The starting design is a 64-residue minibinder that rests two helices against the chaperone protein YajL from the PVC group.

Target sequence: MKKKNVCVLVADGSEEMEVVIVVDVLRRAGVSVFLAGVGEETRMVTTSRGVRIAPDGAWDPAEANRFDALVIPGGIGGTEAMCADASVKQAVRDFVAAGKWVASICAGPTVLRDAGVLTGRRFTCHPACREDLQSAGTWVDERVVRDGNIVTSQAPGTAFAFALALVELLESRATAQNVAAGMLYPL

Starting binder sequence: MTEAEFDEDRANALRGFLDWAVRDARKQGMRDPGEIRRFAERQVPIFDRFNPFFRRRHEAAAAQ

A model of the two together, with the target as the first chain:
Amino acid sequence: MKKKNVCVLVADGSEEMEVVIVVDVLRRAGVSVFLAGVGEETRMVTTSRGVRIAPDGAWDPAEANRFDALVIPGGIGGTEAMCADASVKQAVRDFVAAGKWVASICAGPTVLRDAGVLTGRRFTCHPACREDLQSAGTWVDERVVRDGNIVTSQAPGTAFAFALALVELLESRATAQNVAAGMLYPL
Amino acid sequence: MTEAEFDEDRANALRGFLDWAVRDARKQGMRDPGEIRRFAERQVPIFDRFNPFFRRRHEAAAAQ
């Protein structure tokens, strides 16, 4: 079996539910997940509502090519930090061009807009971000949207559906169903 | 972007967000128009958390 490798980014001001739910759900599915810190100090990040998280290590763009998927959570502060990081935006472009998965939720799709990968794509984001982002592609009011190798979602309340959609794409529908059942999450 | 142009853009964005919030309230089963309006109005602080982020990005784009 080919083991899938996923990079989940996190920075000061990232949305903690979106980060933790994605990491947790993917790991339940047997996916190898590296939680990569973006910023000057990455041994500990403080999330949007003050939860402190120790990433697995720092974001290293030289290692990005070993991942099958890049996941960009929301949170206004975390999104701003990732938008300011040219290597994150370049990795987004590289993953899309290579046919690898790029997934983002809430305010996080702003990073995808800034990387220029939403042109001609259906996507979603937090509804409060819609007016800012809607000219970048075709905004859709759905909890999870897939267009090719780009997957987007809306808010912490959609993070389970978002993560389970990634499990289905990376592994299988059967794996996603088993993970959801074990979490008592209704599909 | 001038302050007046940004204020107009904010008003348009807020209107769009509130329209979405009204539709979302109906999807969640709210039926009373007054309840729906008050629910949507309570979402304004959520939108306003995003507004400074949008302003900074508009200013950066204008500098291009």
């Amino acid at each position: 079996m080919k083991k899938k490798n996923v990079c989940v980014l996190v920075a000061d001001g990232s949305e903690e539910m979106e980060v933790v739910i994605v990491v947790d759900v993917l790991r339940r599915a047997g996916v190898s997940v590296f939680l990569a810190g973006v910023g000057e100090e990455t041994r500990m990040v403080t999330t949007s509502r003050g939860v402190r998280i120790a990433p697995d290590g720092a974001w290293d763009p030289a290692e990005a090519n070993r991942f099958d998927a890049l996941v960009i959570p929301g949170g206004i502060g975390g999104t701003e930090a990732m938008c300011a990081d040219a290597s994150v935006k370049q990795a987004v472009r590289d993953f899309v061009a290579a046919g690898k998965w790029v997934a983002s939720i809430c305010a996080g799709p702003t990073v995808l807009r800034d990387a220029g990968v939403l042109t001609g794509r259906r996507f979603t984001c937090h509804p409060a971000c819609r007016e800012d982002l809607q000219s970048a592609g075709t905004w859709v009011d759905e909890r999870v949207v897939r267009d090719g190798n780009i997957v987007t979602s809306q808010a912490p309340g959609t993070a389970f559906a978002f993560a389970l959609a990634l499990v289905e794409l990376l592994e299988s529908r059967a794996t996603a169903q088993n993970v959801a059942a074990g979490m008592l999450y209704p599909l | 972007m001038t302050e007046a142009e940004f204020d107009e853009d904010r008003a348009n964005a807020l209107r769009g967000f509130l329209d979405w919030a009204v539709r979302d309230a109906r999807k969640q089963g709210m039926r009373d128009p007054g309840e729906i309006r008050r629910f949507a109005e309570r979402q304004v602080p959520i939108f306003d958390r995003f507004n400074p982020f949008f302003r900074r990005r508009h200013e950066a784009a204008a500098a291009q």

On binder helix 1, Phe17 and Trp20 lie against target Pro127, while Trp20 and Lys27 make polar contacts with target Asp141. Helix 2 sets Phe47, Phe50, Phe53 and Phe54 on a surface that includes target Ile76, Ala128 and Cys129, and its Arg56 and Arg57 pair with target Glu80 and Asp114. All structures and binding effects here are computed estimates, untested by experiment. Each candidate makes substitutions in the baseline, the best binder so far, which begins as this design.

Problem: What's the binding verdict on Phe54Gly?

Solution: Unfavorable, with much weaker binding predicted. Binder Phe54 fits against target Ala128, Cys129 and Asp132, and with glycine the binder cannot be placed reliably. Glycine removes the side chain and may also loosen helix 2. The starting design remains the baseline.

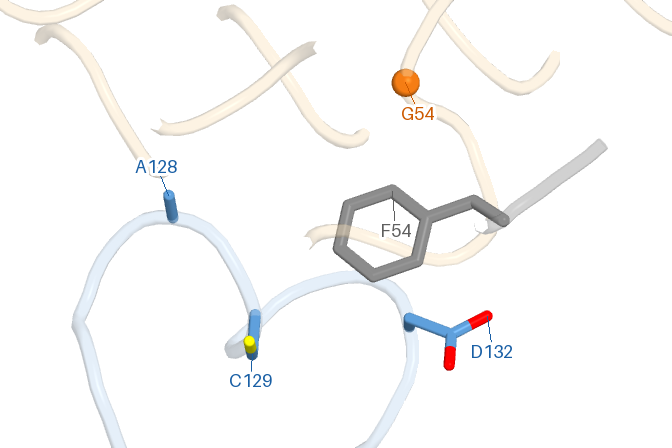
Phe54Gly is overlaid on the baseline pose near target Ala128, Cys129 and Asp132, with the old side chain gray, the new residue orange and target residues blue. In every panel, a dashed line is a polar contact in that particular model; a bond that most other predictions lack is treated as absent in the text.

Problem: Would Phe50Thr make the binder better?

Solution: Probably not; it looks far worse. Binder Phe50, on helix 2, spans target Ile76, His126, Ala128 and Cys129, whereas the candidate has no dependable pose. Threonine is plausibly too short and polar for this largely nonpolar patch.

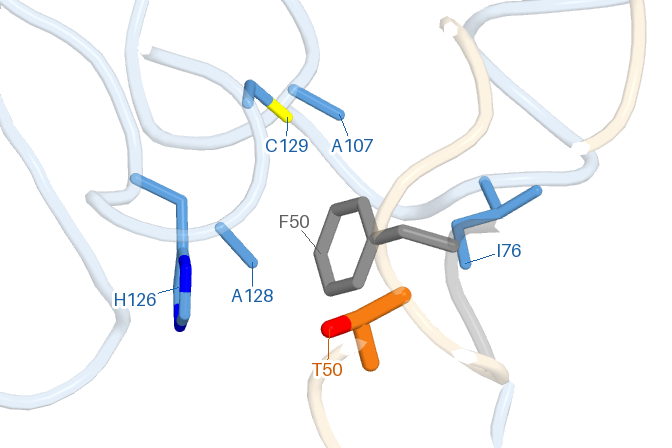
Phe50Thr is overlaid on the baseline pose near target Ile76, His126, Ala128 and Cys129.

Problem: Could Phe50Arg weaken the interaction with the target?

Solution: Yes, it is predicted to weaken it greatly. Arginine has the length that threonine lacks, yet the pose is again uncertain. Burying a charge where the ring meets target Ile76 and Ala128 is probably costly.

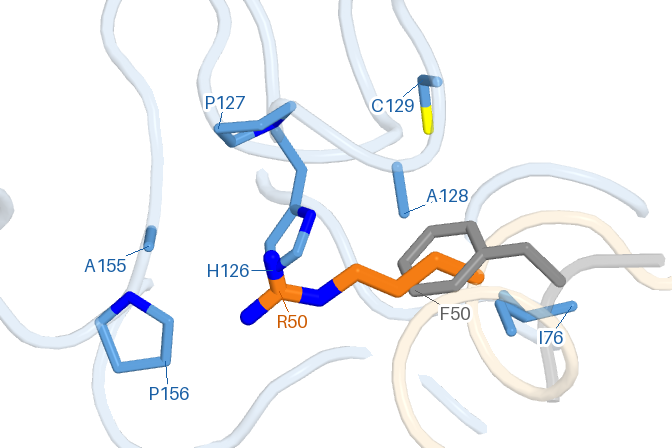
Phe50Arg is overlaid on the baseline pose near target Ile76, His126, Ala128 and Cys129.

Problem: What's the binding verdict on Arg57Tyr?

Solution: Unfavorable, with weaker binding predicted. Binder Arg57, on helix 2, forms a salt bridge with target Asp114 despite the nearby positive charge of target Arg113. Tyrosine yields no trustworthy pose, suggesting that the attraction is worth more than relief from the repulsion.

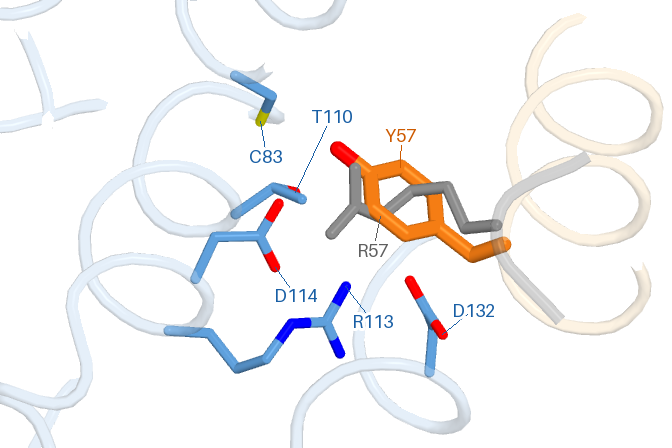
Arg57Tyr is shown with target Thr110, Arg113 and Asp114.

Problem: Would Phe54Trp make the binder better?

Solution: Probably not; it looks about unchanged. Binder Trp54 keeps contact with target Asp132 but gives up Ala128 and Cys129, and binder Arg57 loses its bridge to target Asp114. Set beside glycine, this suggests that the position needs bulk but gains nothing from a larger ring. Phe54 stays.

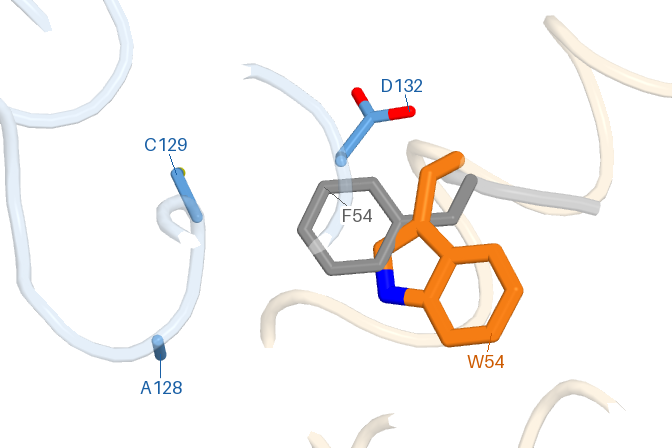
Phe54Trp is shown with target Ala128, Cys129 and Asp132.

Problem: Could Arg23Trp weaken the interaction with the target?

Solution: Yes, a large weakening is expected. Binder Arg23, on helix 1, sits near target Arg130, so removing its charge might seem helpful. The tryptophan candidate nevertheless lacks a reliable pose, and the contacts do not explain why.

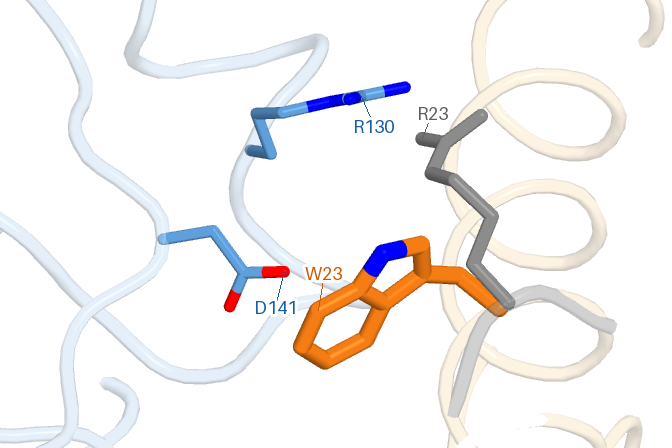
Arg23Trp is overlaid on the baseline pose near target Arg130 and Asp141.

Problem: What's the binding verdict on Lys27Tyr?

Solution: Unfavorable, with far weaker computed binding. Binder Lys27, on helix 1, makes a salt bridge with target Asp141, and the candidate's placement is unclear. The lost charge pair, an awkward fit for the ring, or both could be responsible.

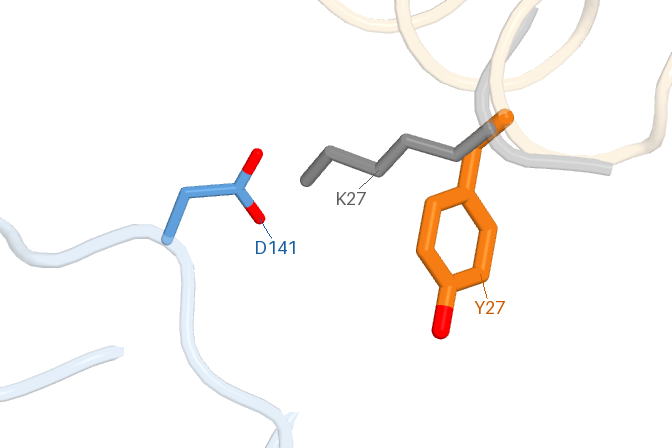
Lys27Tyr is overlaid on the baseline pose near target Asp141.

Problem: Would Trp20His+Phe47Trp make the binder better?

Solution: Probably not; it looks much worse. Binder Trp20 lies against target Pro127 and Asp141 and hydrogen-bonds to the latter, while binder Phe47 touches target Ala128. Shrinking one ring and enlarging the other leaves no convincing pose, and this pair alone cannot apportion the blame.

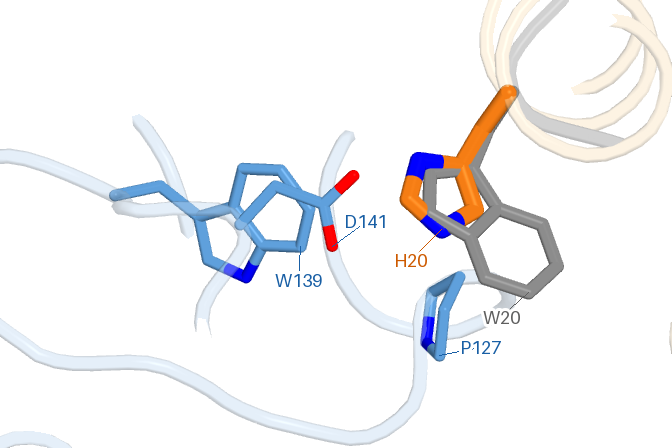
Trp20His is overlaid on the baseline pose near target Pro127, Trp139 and Asp141.

Problem: Could Ile46Lys weaken the interaction with the target?

Solution: Yes, the modeled interaction is far weaker. Binder Ile46, on helix 2, only grazes target His126, yet with lysine the pose becomes uncertain. So slight a contact does not account for so large a loss.

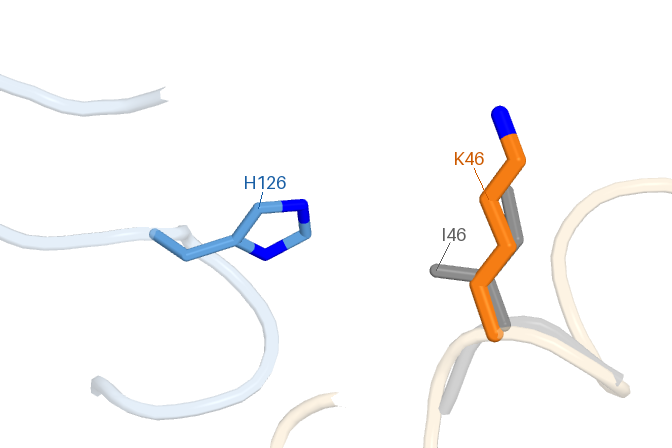
Ile46Lys is overlaid on the baseline pose near target His126.

Problem: What's the binding verdict on Trp20His alone?

Solution: Unfavorable, with much weaker binding expected. No reliable pose emerges even with binder Phe47 intact. Histidine can form hydrogen bonds, but it is probably too small to cover target Pro127 and reach Asp141 as tryptophan does.

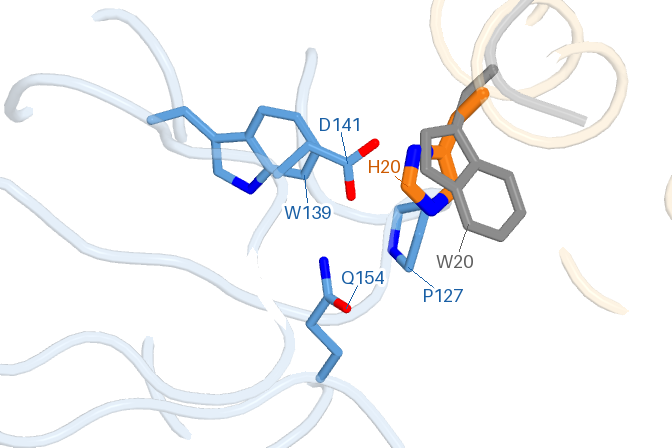
Trp20His is overlaid on the baseline pose near target Pro127, Trp139, Asp141 and Gln154.

Problem: Would Phe50Lys+His58Arg make the binder better?

Solution: Probably not; it looks far worse. Binder Phe50 has broad contact with the target, whereas His58, also on helix 2, merely brushes target Asp132. The candidate cannot be placed with confidence. The Phe50Arg result makes the charge at position 50 the likelier cause, though it is not isolated here.

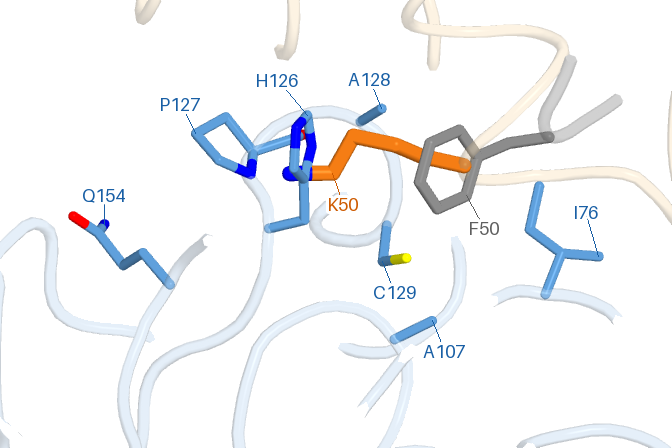
Phe50Lys is overlaid on the baseline pose near target Ile76, His126, Ala128 and Cys129.

Problem: Could Lys27Tyr+Phe53Lys weaken the interaction with the target?

Solution: Yes, it is predicted to weaken it severely. The binder gives up the Lys27 bridge to target Asp141 and the Phe53 ring that meets target Ile76, Thr79, Glu80 and Thr110, and its pose is unresolved. Lys27Tyr is already very damaging alone, so the cost of Phe53Lys is unknown.

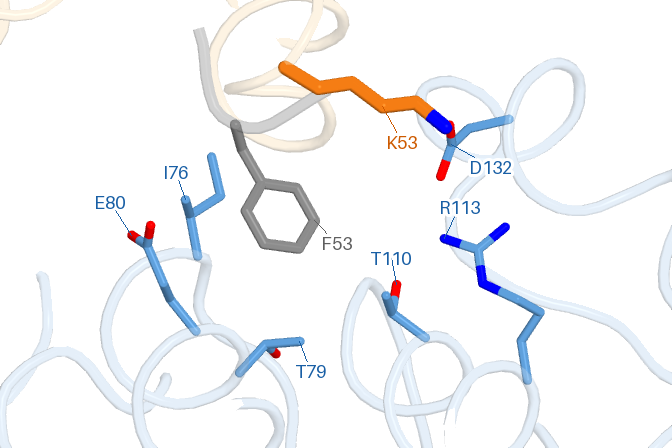
Phe53Lys is overlaid on the baseline pose near target Ile76, Thr79, Glu80 and Thr110.

Problem: What's the binding verdict on Asn12Arg+His58Arg?

Solution: Favorable, with stronger binding predicted. Binder Arg58 turns a glancing contact with target Asp132 into a salt bridge. On helix 1, binder Asn12 only skims target Glu131, and Arg12 has no consistent partner in this model. The new bridge is a plausible reason for the gain, but neither substitution is tested alone. Both enter the baseline.

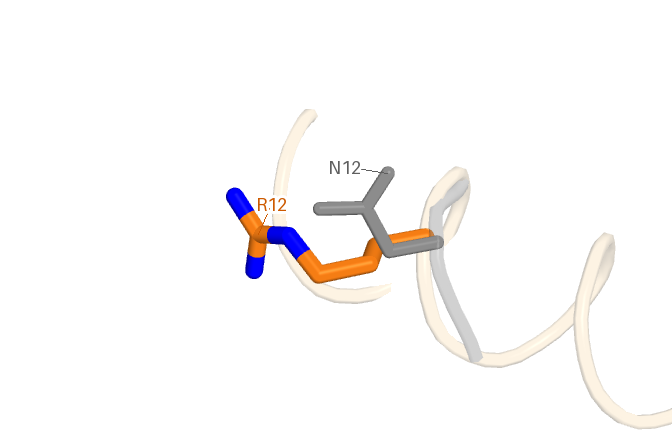
Asn12Arg is shown with no target residue close enough to draw.

Problem: Would Gly16Ile make the binder better?

Solution: Probably not; it looks much worse. Binder Gly16 lightly touches target Glu131, and in the starting design its backbone hydrogen-bonds to target Arg130. Isoleucine gives no dependable pose, perhaps because helix 1 passes too close to the target to admit a branched side chain.

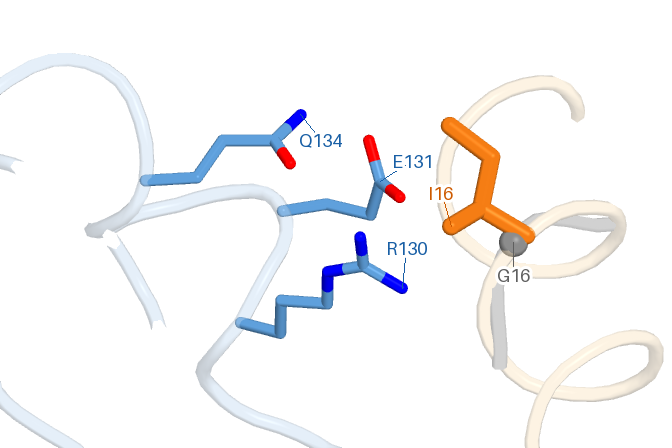
Gly16Ile is overlaid on the baseline pose near target Arg130, Glu131 and Gln134.

Problem: Could Asp9Tyr weaken the interaction with the target?

Solution: Unlikely; it is predicted to strengthen it greatly. Binder Asp9, on helix 1, makes no lasting target contact, whereas Tyr9 rests against target Glu131. The ring adds packing surface, and removing a negative charge near target Glu131 and Asp132 may help too. Tyr9 joins the baseline.

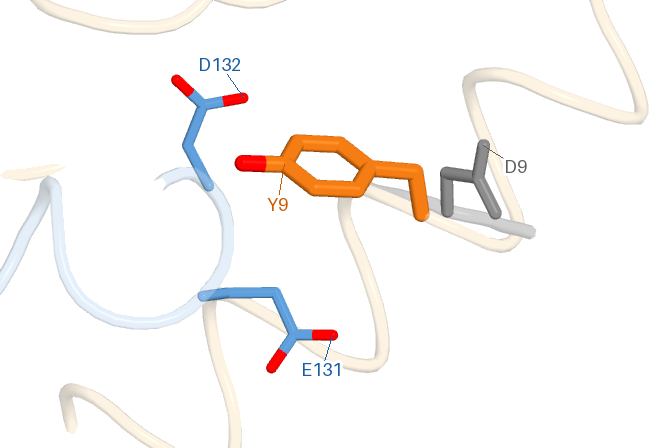
Asp9Tyr is shown with target Glu131 and Asp132.

Problem: What's the binding verdict on Phe50Leu?

Solution: Favorable, with stronger binding expected. Of the ring's target partners, binder Leu50 keeps only Ile76, but contacts shift elsewhere. Binder Tyr9 now also meets target Asp132, binder Arg57 bridges to target Glu80 and touches Thr110, and binder Arg49 is no longer close to the target's own Arg49. In exchange, binder Lys27 loses its bridge to target Asp141, and binder Phe53 leaves target Thr110.

Unlike threonine, arginine and lysine, leucine keeps this position fully nonpolar, and being smaller than phenylalanine may let the helices settle better. The Lys27 bridge also appears dispensable here, so its loss may not be the whole story of Lys27Tyr. Leu50 is carried forward.

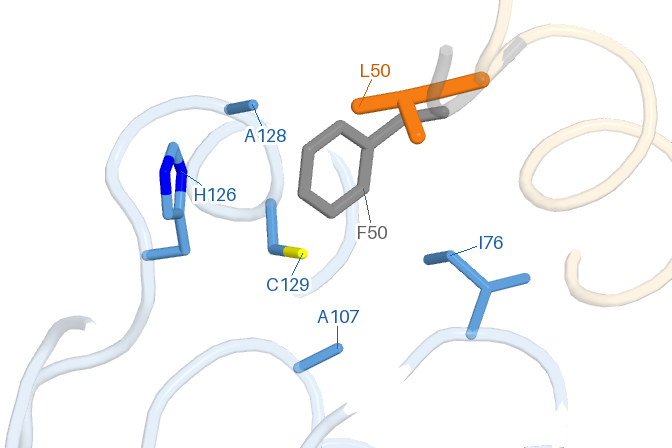
Phe50Leu is shown with target Ile76, His126, Ala128 and Cys129.

Problem: Would Phe47Trp+Asp48Leu make the binder better?

Solution: Probably not; it looks far worse. On binder helix 2, either ring at position 47 touches target Ala128, and neither residue at 48 engages the target steadily. Binder Trp20, however, loses its packing against target Asp141. The larger ring may displace helix 1, or the leucine may disturb the fold, but their effects cannot be separated. The baseline stands.

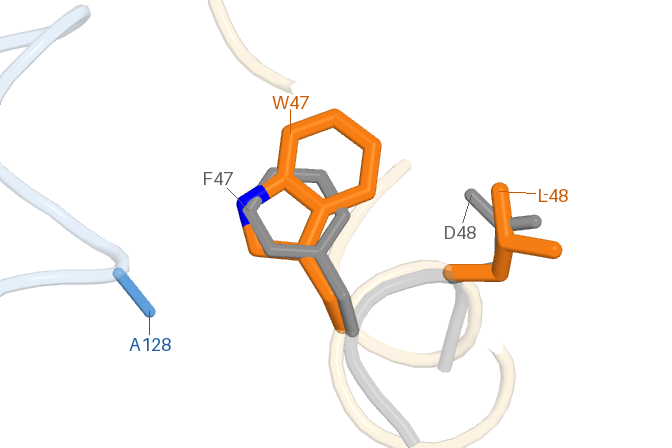
Phe47Trp+Asp48Leu is shown with target Ala128.

Problem: Could Trp20Lys+Arg57Ala weaken the interaction with the target?

Solution: Yes, a large weakening is predicted. Lysine lacks the broad ring that binder Trp20 lays against target Pro127 and Asp141, and alanine cannot reproduce binder Arg57's contacts with target Glu80 and Thr110. No reliable pose remains. Earlier single substitutions at both positions fare poorly, so either could contribute.

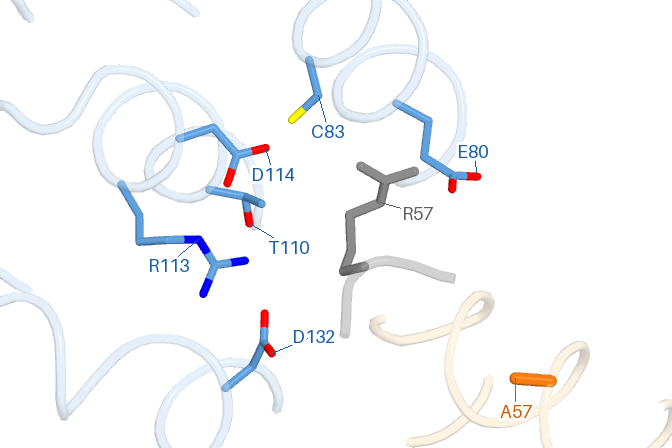
Arg57Ala is overlaid on the baseline pose near target Glu80, Thr110, Arg113 and Asp114.

The best design overall carries Asp9Tyr+Asn12Arg+Phe50Leu+His58Arg. It has a confidently modeled interface and is predicted to bind far better than the start.

Final binder sequence: MTEAEFDEYRARALRGFLDWAVRDARKQGMRDPGEIRRFAERQVPIFDRLNPFFRRRREAAAAQ

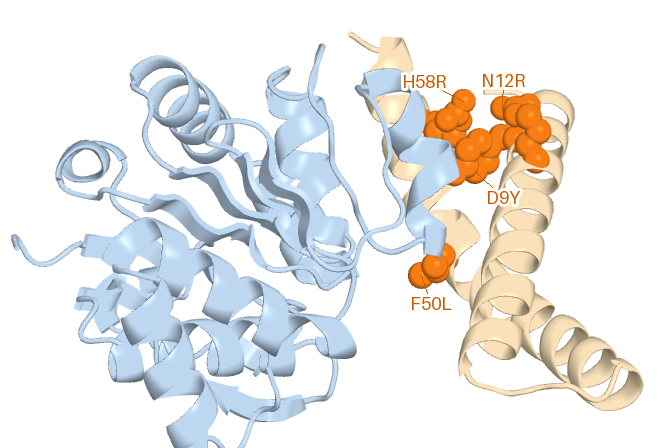
The final complex is shown with the target pale blue, the binder pale orange and the side chains of Asp9Tyr+Asn12Arg+Phe50Leu+His58Arg as orange spheres.

The predictions favor a binder with a nonpolar center over target Ile76, Pro127, Ala128 and Cys129, supplied by binder Phe17, Trp20, Phe47, Leu50, Phe53 and Phe54. Among the residues tried, position 50 does best with leucine, position 54 takes either large aromatic ring, and position 20 prefers tryptophan, which combines packing with a hydrogen bond to target Asp141.

Around that center, they favor partners for the target's acidic residues. In the final model, binder Tyr9 covers target Glu131 and Asp132, binder Arg12 now pairs with target Glu131, binder Arg56 and Arg57 with target Glu80, and binder Arg58 with target Asp132.

They argue against polar or charged residues at binder position 50, glycine at 54, histidine at 20, branched bulk at 16 and loss of the arginine at 57. Arg23Trp, Lys27Tyr, Ile46Lys and Phe47Trp+Asp48Leu are also disfavored, so a position with little target contact is not necessarily free to change.